Substitutions in a minibinder against glycine cleavage system H protein

The target is glycine cleavage system H protein, a small lipoyl-bearing carrier that shuttles intermediates between the enzymes that break down glycine.

Target sequence: MPNIRYTKDHEYIRPDPDGAVVGITDFAQSQLGDVVFVELPVIGAVLARGAEAAVVESVKAASGVNAPASGEVIEVNSALEEKPGLVNEDPNGSGWFFKLTLADPSELDALMDEEAYEAFIKTIA

The site centres on the target's strand residues V36, F37, V38, E39, V55, E57 and S58. Loops contribute D34 and V59, and a helical stretch adds E81, E82 and P84, so the surface mixes hydrophobic and acidic side chains.

The starting binder has 70 residues: DEERRVIERARRIARAIIRTLRRLGLFNEEAVDVIERILFRRVSRYVDRNDEARRIVDAVIDEVRAELER

Folding the sequences together gives this model.
Amino acid sequence: MPNIRYTKDHEYIRPDPDGAVVGITDFAQSQLGDVVFVELPVIGAVLARGAEAAVVESVKAASGVNAPASGEVIEVNSALEEKPGLVNEDPNGSGWFFKLTLADPSELDALMDEEAYEAFIKTIA
Amino acid sequence: DEERRVIERARRIARAIIRTLRRLGLFNEEAVDVIERILFRRVSRYVDRNDEARRIVDAVIDEVRAELER
């Protein structure tokens, strides 16, 4: 079973051996339209769950990317600074935003799994 | 000084947005409002006063308009 979890704000968090990768879902990028600017967190920043970690600006709209869990930022996807459209093209892959350590891995238990998230977006689509 | 650093940051952000808009074929007169919106949100993180943020954004937007006319 995949370990990926989702928030109601359309962030995903995918644990990996040294932390967890955060990005926005395919649904989120489709609602935003063409992404033209991304502001990424600073490496070393300590985030509380729910804190705004990154910002996505599109031609149509803006959205914050909130930390799905508490932790320290250990890596950012600097490719988004030069090619923000990767968020549209490959949100689950090359369009990832940042990686954080998990200060409390149990915080992920409160988030939606893939089945719950798919059901959730059907209620708002 | 501090204002000069914020202006330079705003210029870098504007140039980055313009590069992407050009790739999309969307760097036109209508894009100025998009750039202004983004700049104001970003500059407001670095200054406490709205009138200071507006002044900085207006200066950079003047430069964006000149770039558009080239």

The binder meets the site with two helices. Helix 1 presents I13, I17, T20, L21, R23 and L24, while helix 2 presents V34, R37, I38, R41, R42 and R45. Every structure here is predicted, and every binding outcome is inferred from those models rather than measured. Each mutant is made from and compared with the baseline, meaning the best design so far, which at first is the starting binder.

V34E greatly reduces predicted binding. In the baseline, this helix 2 valine rests against the target's V59, one small hydrophobic side chain against another. With glutamate there, the binder cannot be placed on the target with confidence. A likely reason is that a charged group suits neither the valine opposite nor the acidic surroundings.

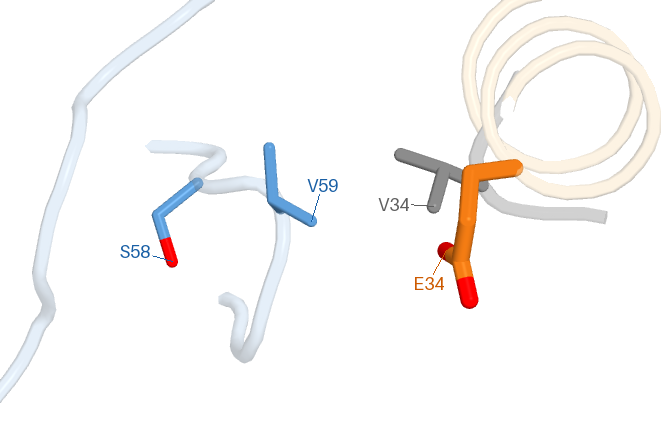
Binder substitution V34E beside target S58 and V59, with the old side chain in gray, the new one in orange and target residues in blue. The close-ups each come from a single predicted structure, whose polar contacts are dashed; the text counts only contacts that most of the models share.

With I17M, predicted affinity is lower. Methionine keeps the contact that isoleucine makes from helix 1 to the target's V36, and the binder's R19 even gains a salt bridge to target E82. The contacts therefore do not explain the loss, although a flexible methionine may fill the space less snugly than a branched isoleucine.

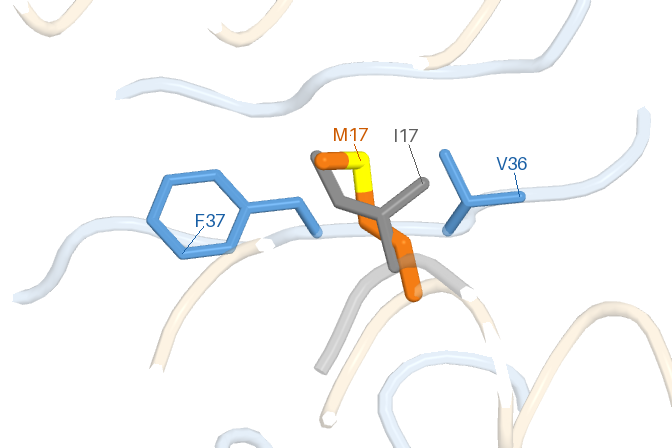
Binder substitution I17M, with target V36 and F37.

R42T makes a poorer predicted binder. The arginine on helix 2 does two jobs, lying against the target's F37 and V55 and forming a salt bridge with its E39. Threonine only grazes F37 and E39, and probably lacks both the reach and the charge for this position. New contacts from binder R19 to target E82 and from binder R41 to target E57 do not make up the difference.

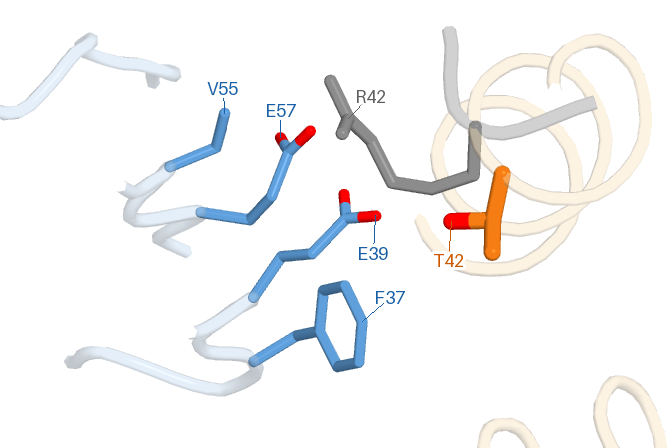
Binder substitution R42T among target F37, E39, V55 and E57.

Predicted affinity is much lower for L21P. The leucine sits against the target's V36, whereas the proline mutant has no reliable bound arrangement. Proline lacks the backbone NH needed for a helical hydrogen bond, so it may distort helix 1 as well as remove a hydrophobic contact.

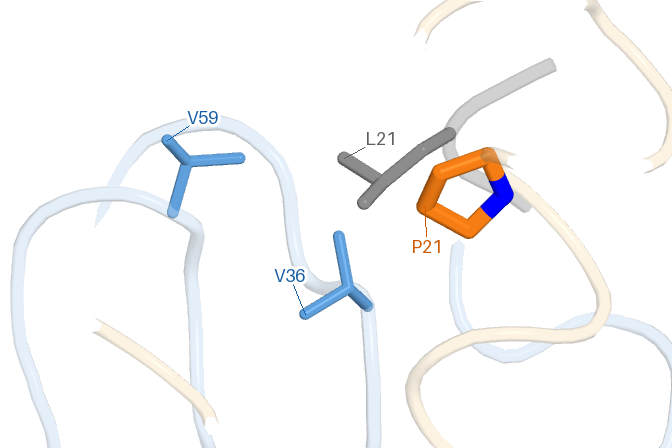
Binder substitution L21P near target V36 and V59.

The double mutant R41K+R42I has reduced predicted binding. Lysine at 41 preserves the salt bridge to the target's E57. Isoleucine at 42 still meets target F37 but gives up V55 and the salt bridge to E39. The lost contacts and the R42T result point toward position 42, though the lysine's share cannot be separated out.

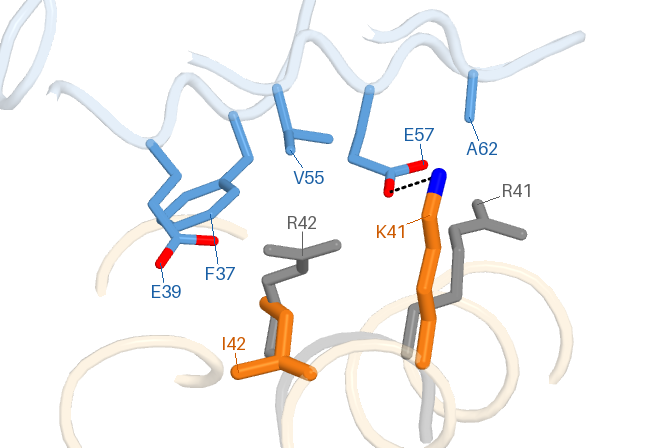
Binder substitutions R41K+R42I, with target F37, E39, V55, E57 and A62.

I38L is a far poorer predicted binder. The helix 2 isoleucine lies against the target's E57, and with leucine the model no longer settles on a trustworthy complex. These side chains have the same atoms and differ in where they branch, which suggests that shape matters here beyond simple hydrophobicity.

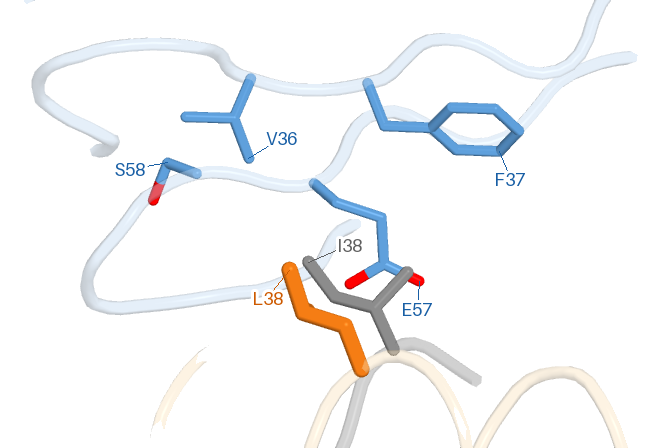
Binder substitution I38L beside target V36, F37, E57 and S58.

I38V, at the same position, lowers predicted affinity. Valine retains the contact with target E57, so no lost partner accounts for the result. One reading of both mutants is that the position prefers isoleucine's branch next to the backbone, which valine shares, and also benefits from its extra carbon, which valine lacks.

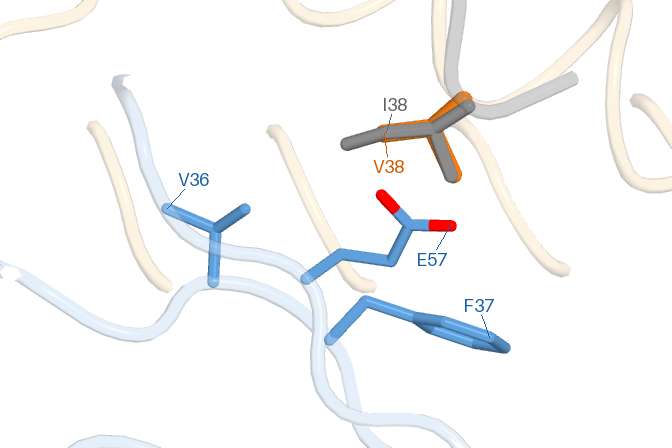
Binder substitution I38V beside target V36, F37 and E57.

For R37A+R42Q, predicted binding is reduced. Alanine at 37 loses the arginine's hydrogen bond to the backbone of target S58. Glutamine at 42 stays against target F37 and hydrogen bonds to E57, but loses V55 and the E39 salt bridge. Binder R19 again pairs with target E82. Both substitutions remove positive charge facing an acidic surface, and either could contribute to the decline.

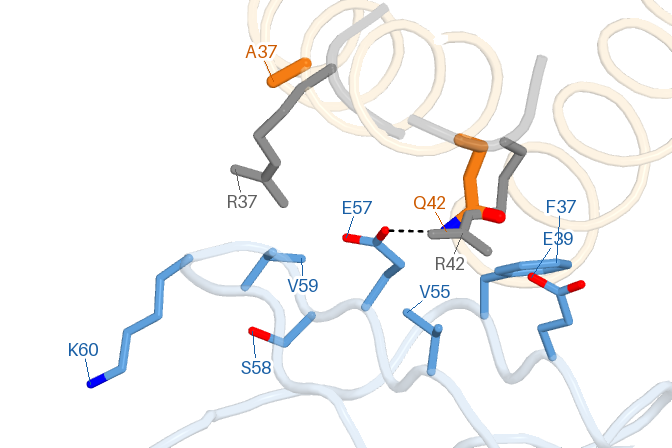
Binder substitutions R37A+R42Q, with target residues including F37, E39, E57 and S58.

T20L sharply lowers predicted affinity. The threonine on helix 1 nestles against the target's V36 and P84, and the leucine mutant cannot be confidently positioned. Leucine is chemically compatible with these nonpolar neighbours, so the likelier problem is size: it may prop the helix away from the target.

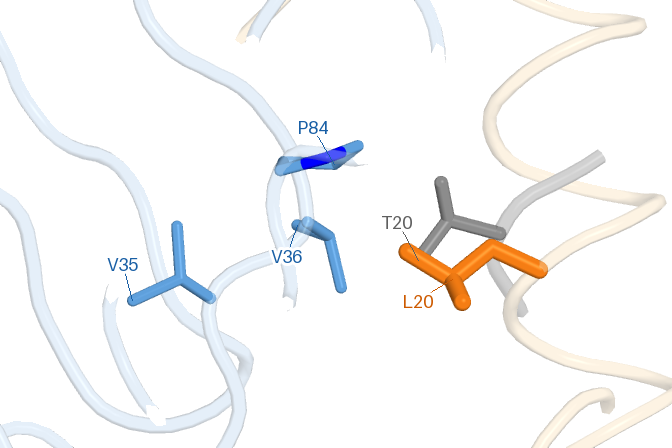
Binder substitution T20L near target V35, V36 and P84.

A16R+D48K greatly improves predicted binding. Alanine 16 on helix 1 has no lasting contact with the target, but arginine reaches across to lie against target F37 and E81 and hydrogen bonds to the backbones of V38 and E81. Its long stem and hydrogen-donating tip suit a spot that offers both an aromatic ring and backbone carbonyls. Binder position 48, in a loop, makes no steady contact as either aspartate or lysine. The new contacts suggest that R16 drives the gain, but D48K also makes the binder more positive, and neither is tested alone. Both are carried forward in the new baseline.

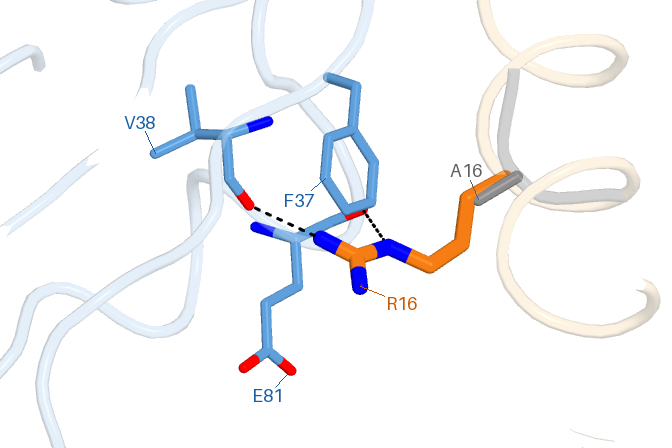
Binder substitution A16R, with target F37, V38 and E81.

Against this baseline, I17T has much lower predicted affinity. I17 now touches both V36 and F37 of the target, and threonine keeps only V36. Helix 2 contacts shift too: binder R42 loses the salt bridge it makes to target E57 in this baseline, while gaining packing against E39, and binder I38 picks up target F37. A smaller, polar residue seems to cover the hydrophobic patch poorly.

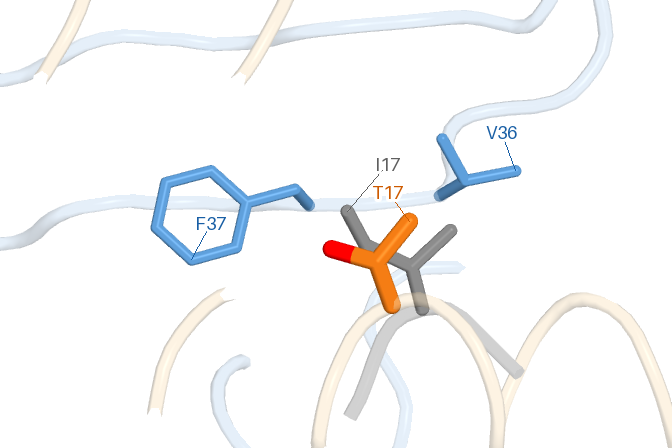
Binder substitution I17T opposite target V36 and F37.

Y46R leaves predicted binding essentially unchanged. The helix 2 tyrosine only brushes the target's E39, and arginine finds no stable partner. Extra positive charge apparently does not help everywhere, even against an acidic target. The baseline keeps Y46.

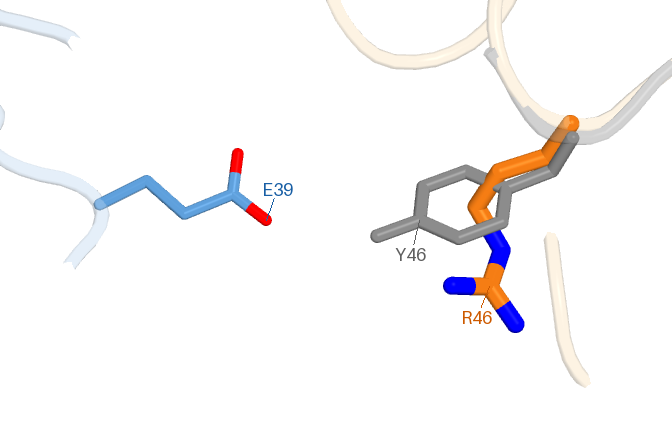
Binder substitution Y46R near target E39.

I17Y yields a much poorer predicted binder. In place of isoleucine's contacts with target V36 and F37, there is no dependable model of the complex. The tyrosine ring is plausibly too bulky. Taken with methionine and threonine, it suggests that position 17 needs a hydrophobic side chain of quite particular size and shape.

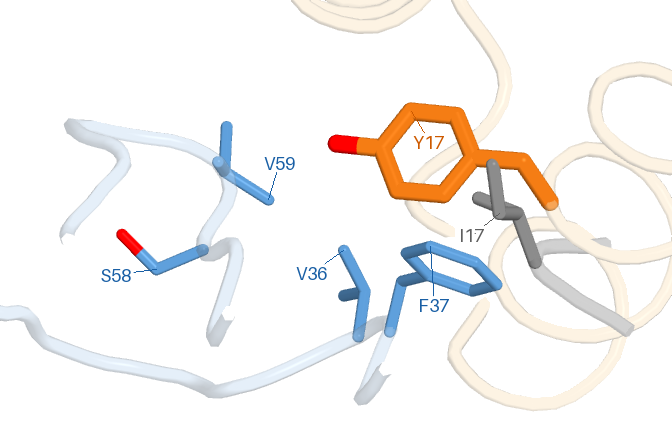
Binder substitution I17Y, with target V36, F37, S58 and V59.

With R42E, predicted binding is strongly reduced. The baseline arginine bridges to the target's E39 and E57 and lies against F37 and V55. Glutamate keeps only the F37 packing and brings a negative charge close to E39, probably turning attraction into repulsion. Backbone hydrogen bonds are also lost from binder R23 to target E82 and from binder R37 to target V59, so the disturbance reaches both helices.

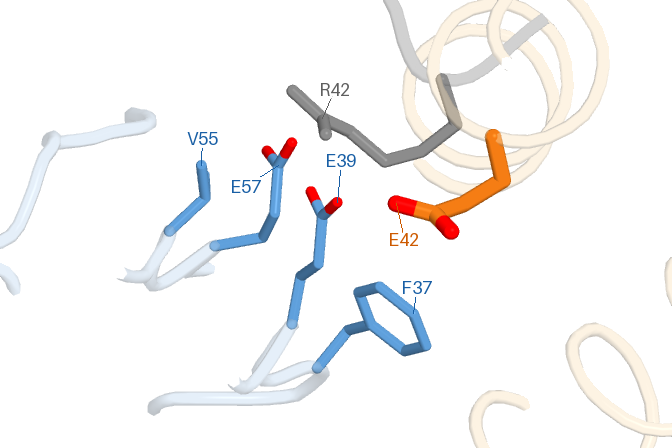
Binder substitution R42E among target F37, E39, V55 and E57.

Predicted affinity is about the same for R45D. Although R45 pairs with target E39 in the starting binder, it has no persistent contact in the current baseline. Aspartate puts a like charge near E39, while binder Y46 gains a hydrogen bond to that same residue, perhaps offsetting the cost. A charge reversal is thus tolerated just one helical turn from binder R42. The baseline keeps R45.

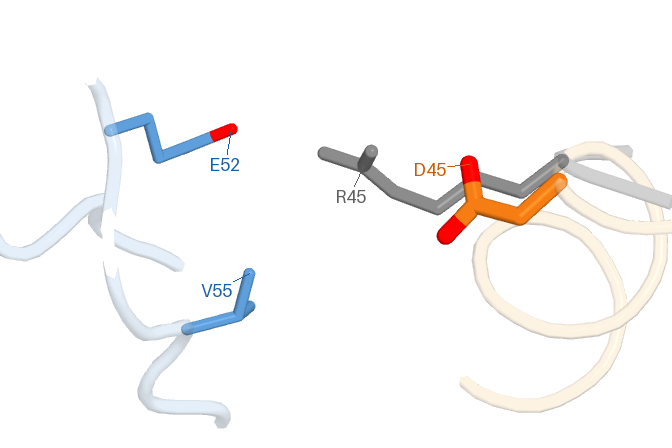
Binder substitution R45D, with target E52 and V55.

L26R gives higher predicted affinity. The leucine, in the loop between helices 1 and 2, makes only glancing contact with the target's D34. Arginine forms a salt bridge with D34 and also leans against target V59. The gain probably comes from matching an acid with a positive tip while still offering a hydrocarbon stem to the valine. L26R joins the baseline.

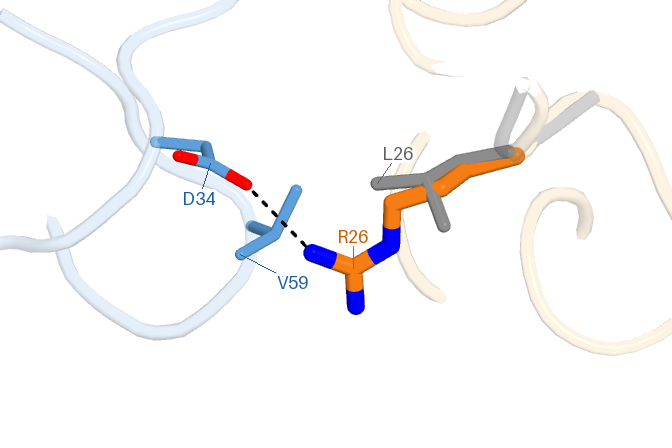
Binder substitution L26R beside target D34 and V59.

T20A is a better predicted binder. Alanine touches the same target residues as threonine, V36 and P84, so the partners alone do not explain the gain. Set beside T20L, the result suggests a tight space where a small side chain lets the helix sit comfortably. Alanine's strong preference for helices may also help. T20A is carried forward.

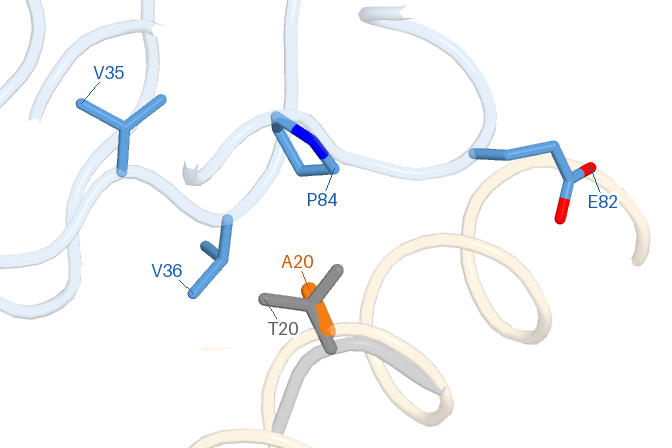
Binder substitution T20A near target V35, V36, E82 and P84.

With S44R, predicted binding is effectively unchanged. Neither serine nor arginine at this helix 2 position holds a contact with the target. As with Y46R, a positive charge without a partner seems to add little, and the baseline keeps S44.

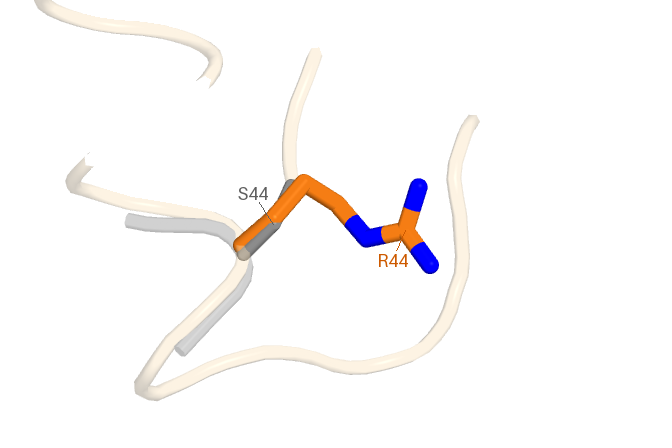
Binder substitution S44R, with no target residue close enough to be drawn.

The best design overall is A16R+T20A+L26R+D48K. It is a far better predicted binder than the starting design, and its interface is modelled with confidence.

Its sequence is: DEERRVIERARRIARRIIRALRRLGRFNEEAVDVIERILFRRVSRYVKRNDEARRIVDAVIDEVRAELER

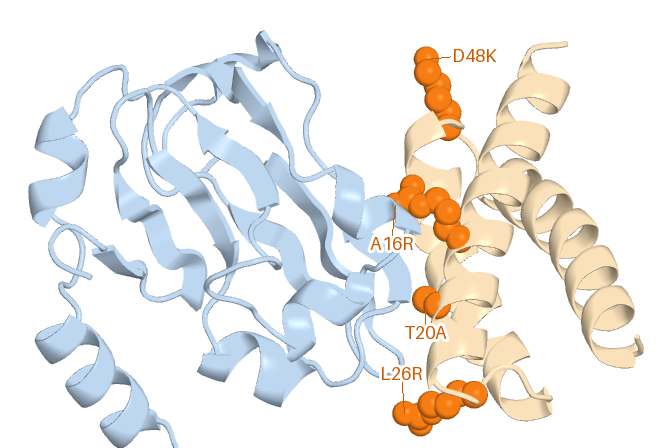
The whole final complex, with the target in pale blue, the binder in pale orange and the side chains that differ from the start as orange spheres.

The predictions favor a binder with closely fitted hydrophobic contacts at the centre of the site. Binder I13, I17 and L21 cover the target's V36 and F37, binder V34 meets target V59, and binder I38 lies against target E57. Isoleucine is preferred over every alternative tried at binder positions 17 and 38. Position 20, facing target V36 and P84, does best with the small side chain of alanine.

Around that centre, the predictions favor arginines that can both pack and make polar contacts. Binder R42 covers target F37 and V55 while pairing with E39 and E57, and binder R26 links target D34 and V59. Binder R16, introduced together with K48, reaches target F37 and the backbones of V38 and E81. In the final model, binder R19 and R23 also engage target E82, binder R37 holds the backbone of target S58 and V59, and binder R41 pairs with target E57, though their separate contributions are untested.

The changes to avoid, on these predictions, are bulk at binder position 20, proline at 21, a bulky or polar residue at 17, altered branching at 38, an acid at 34 or 42, and shortening of R42. Binder positions 44, 45 and 46 tolerate the substitutions tried without benefit, although R45 pairs with target E52 in the final model. Positive charge appears most useful where it can reach a specific acid or backbone carbonyl on the target.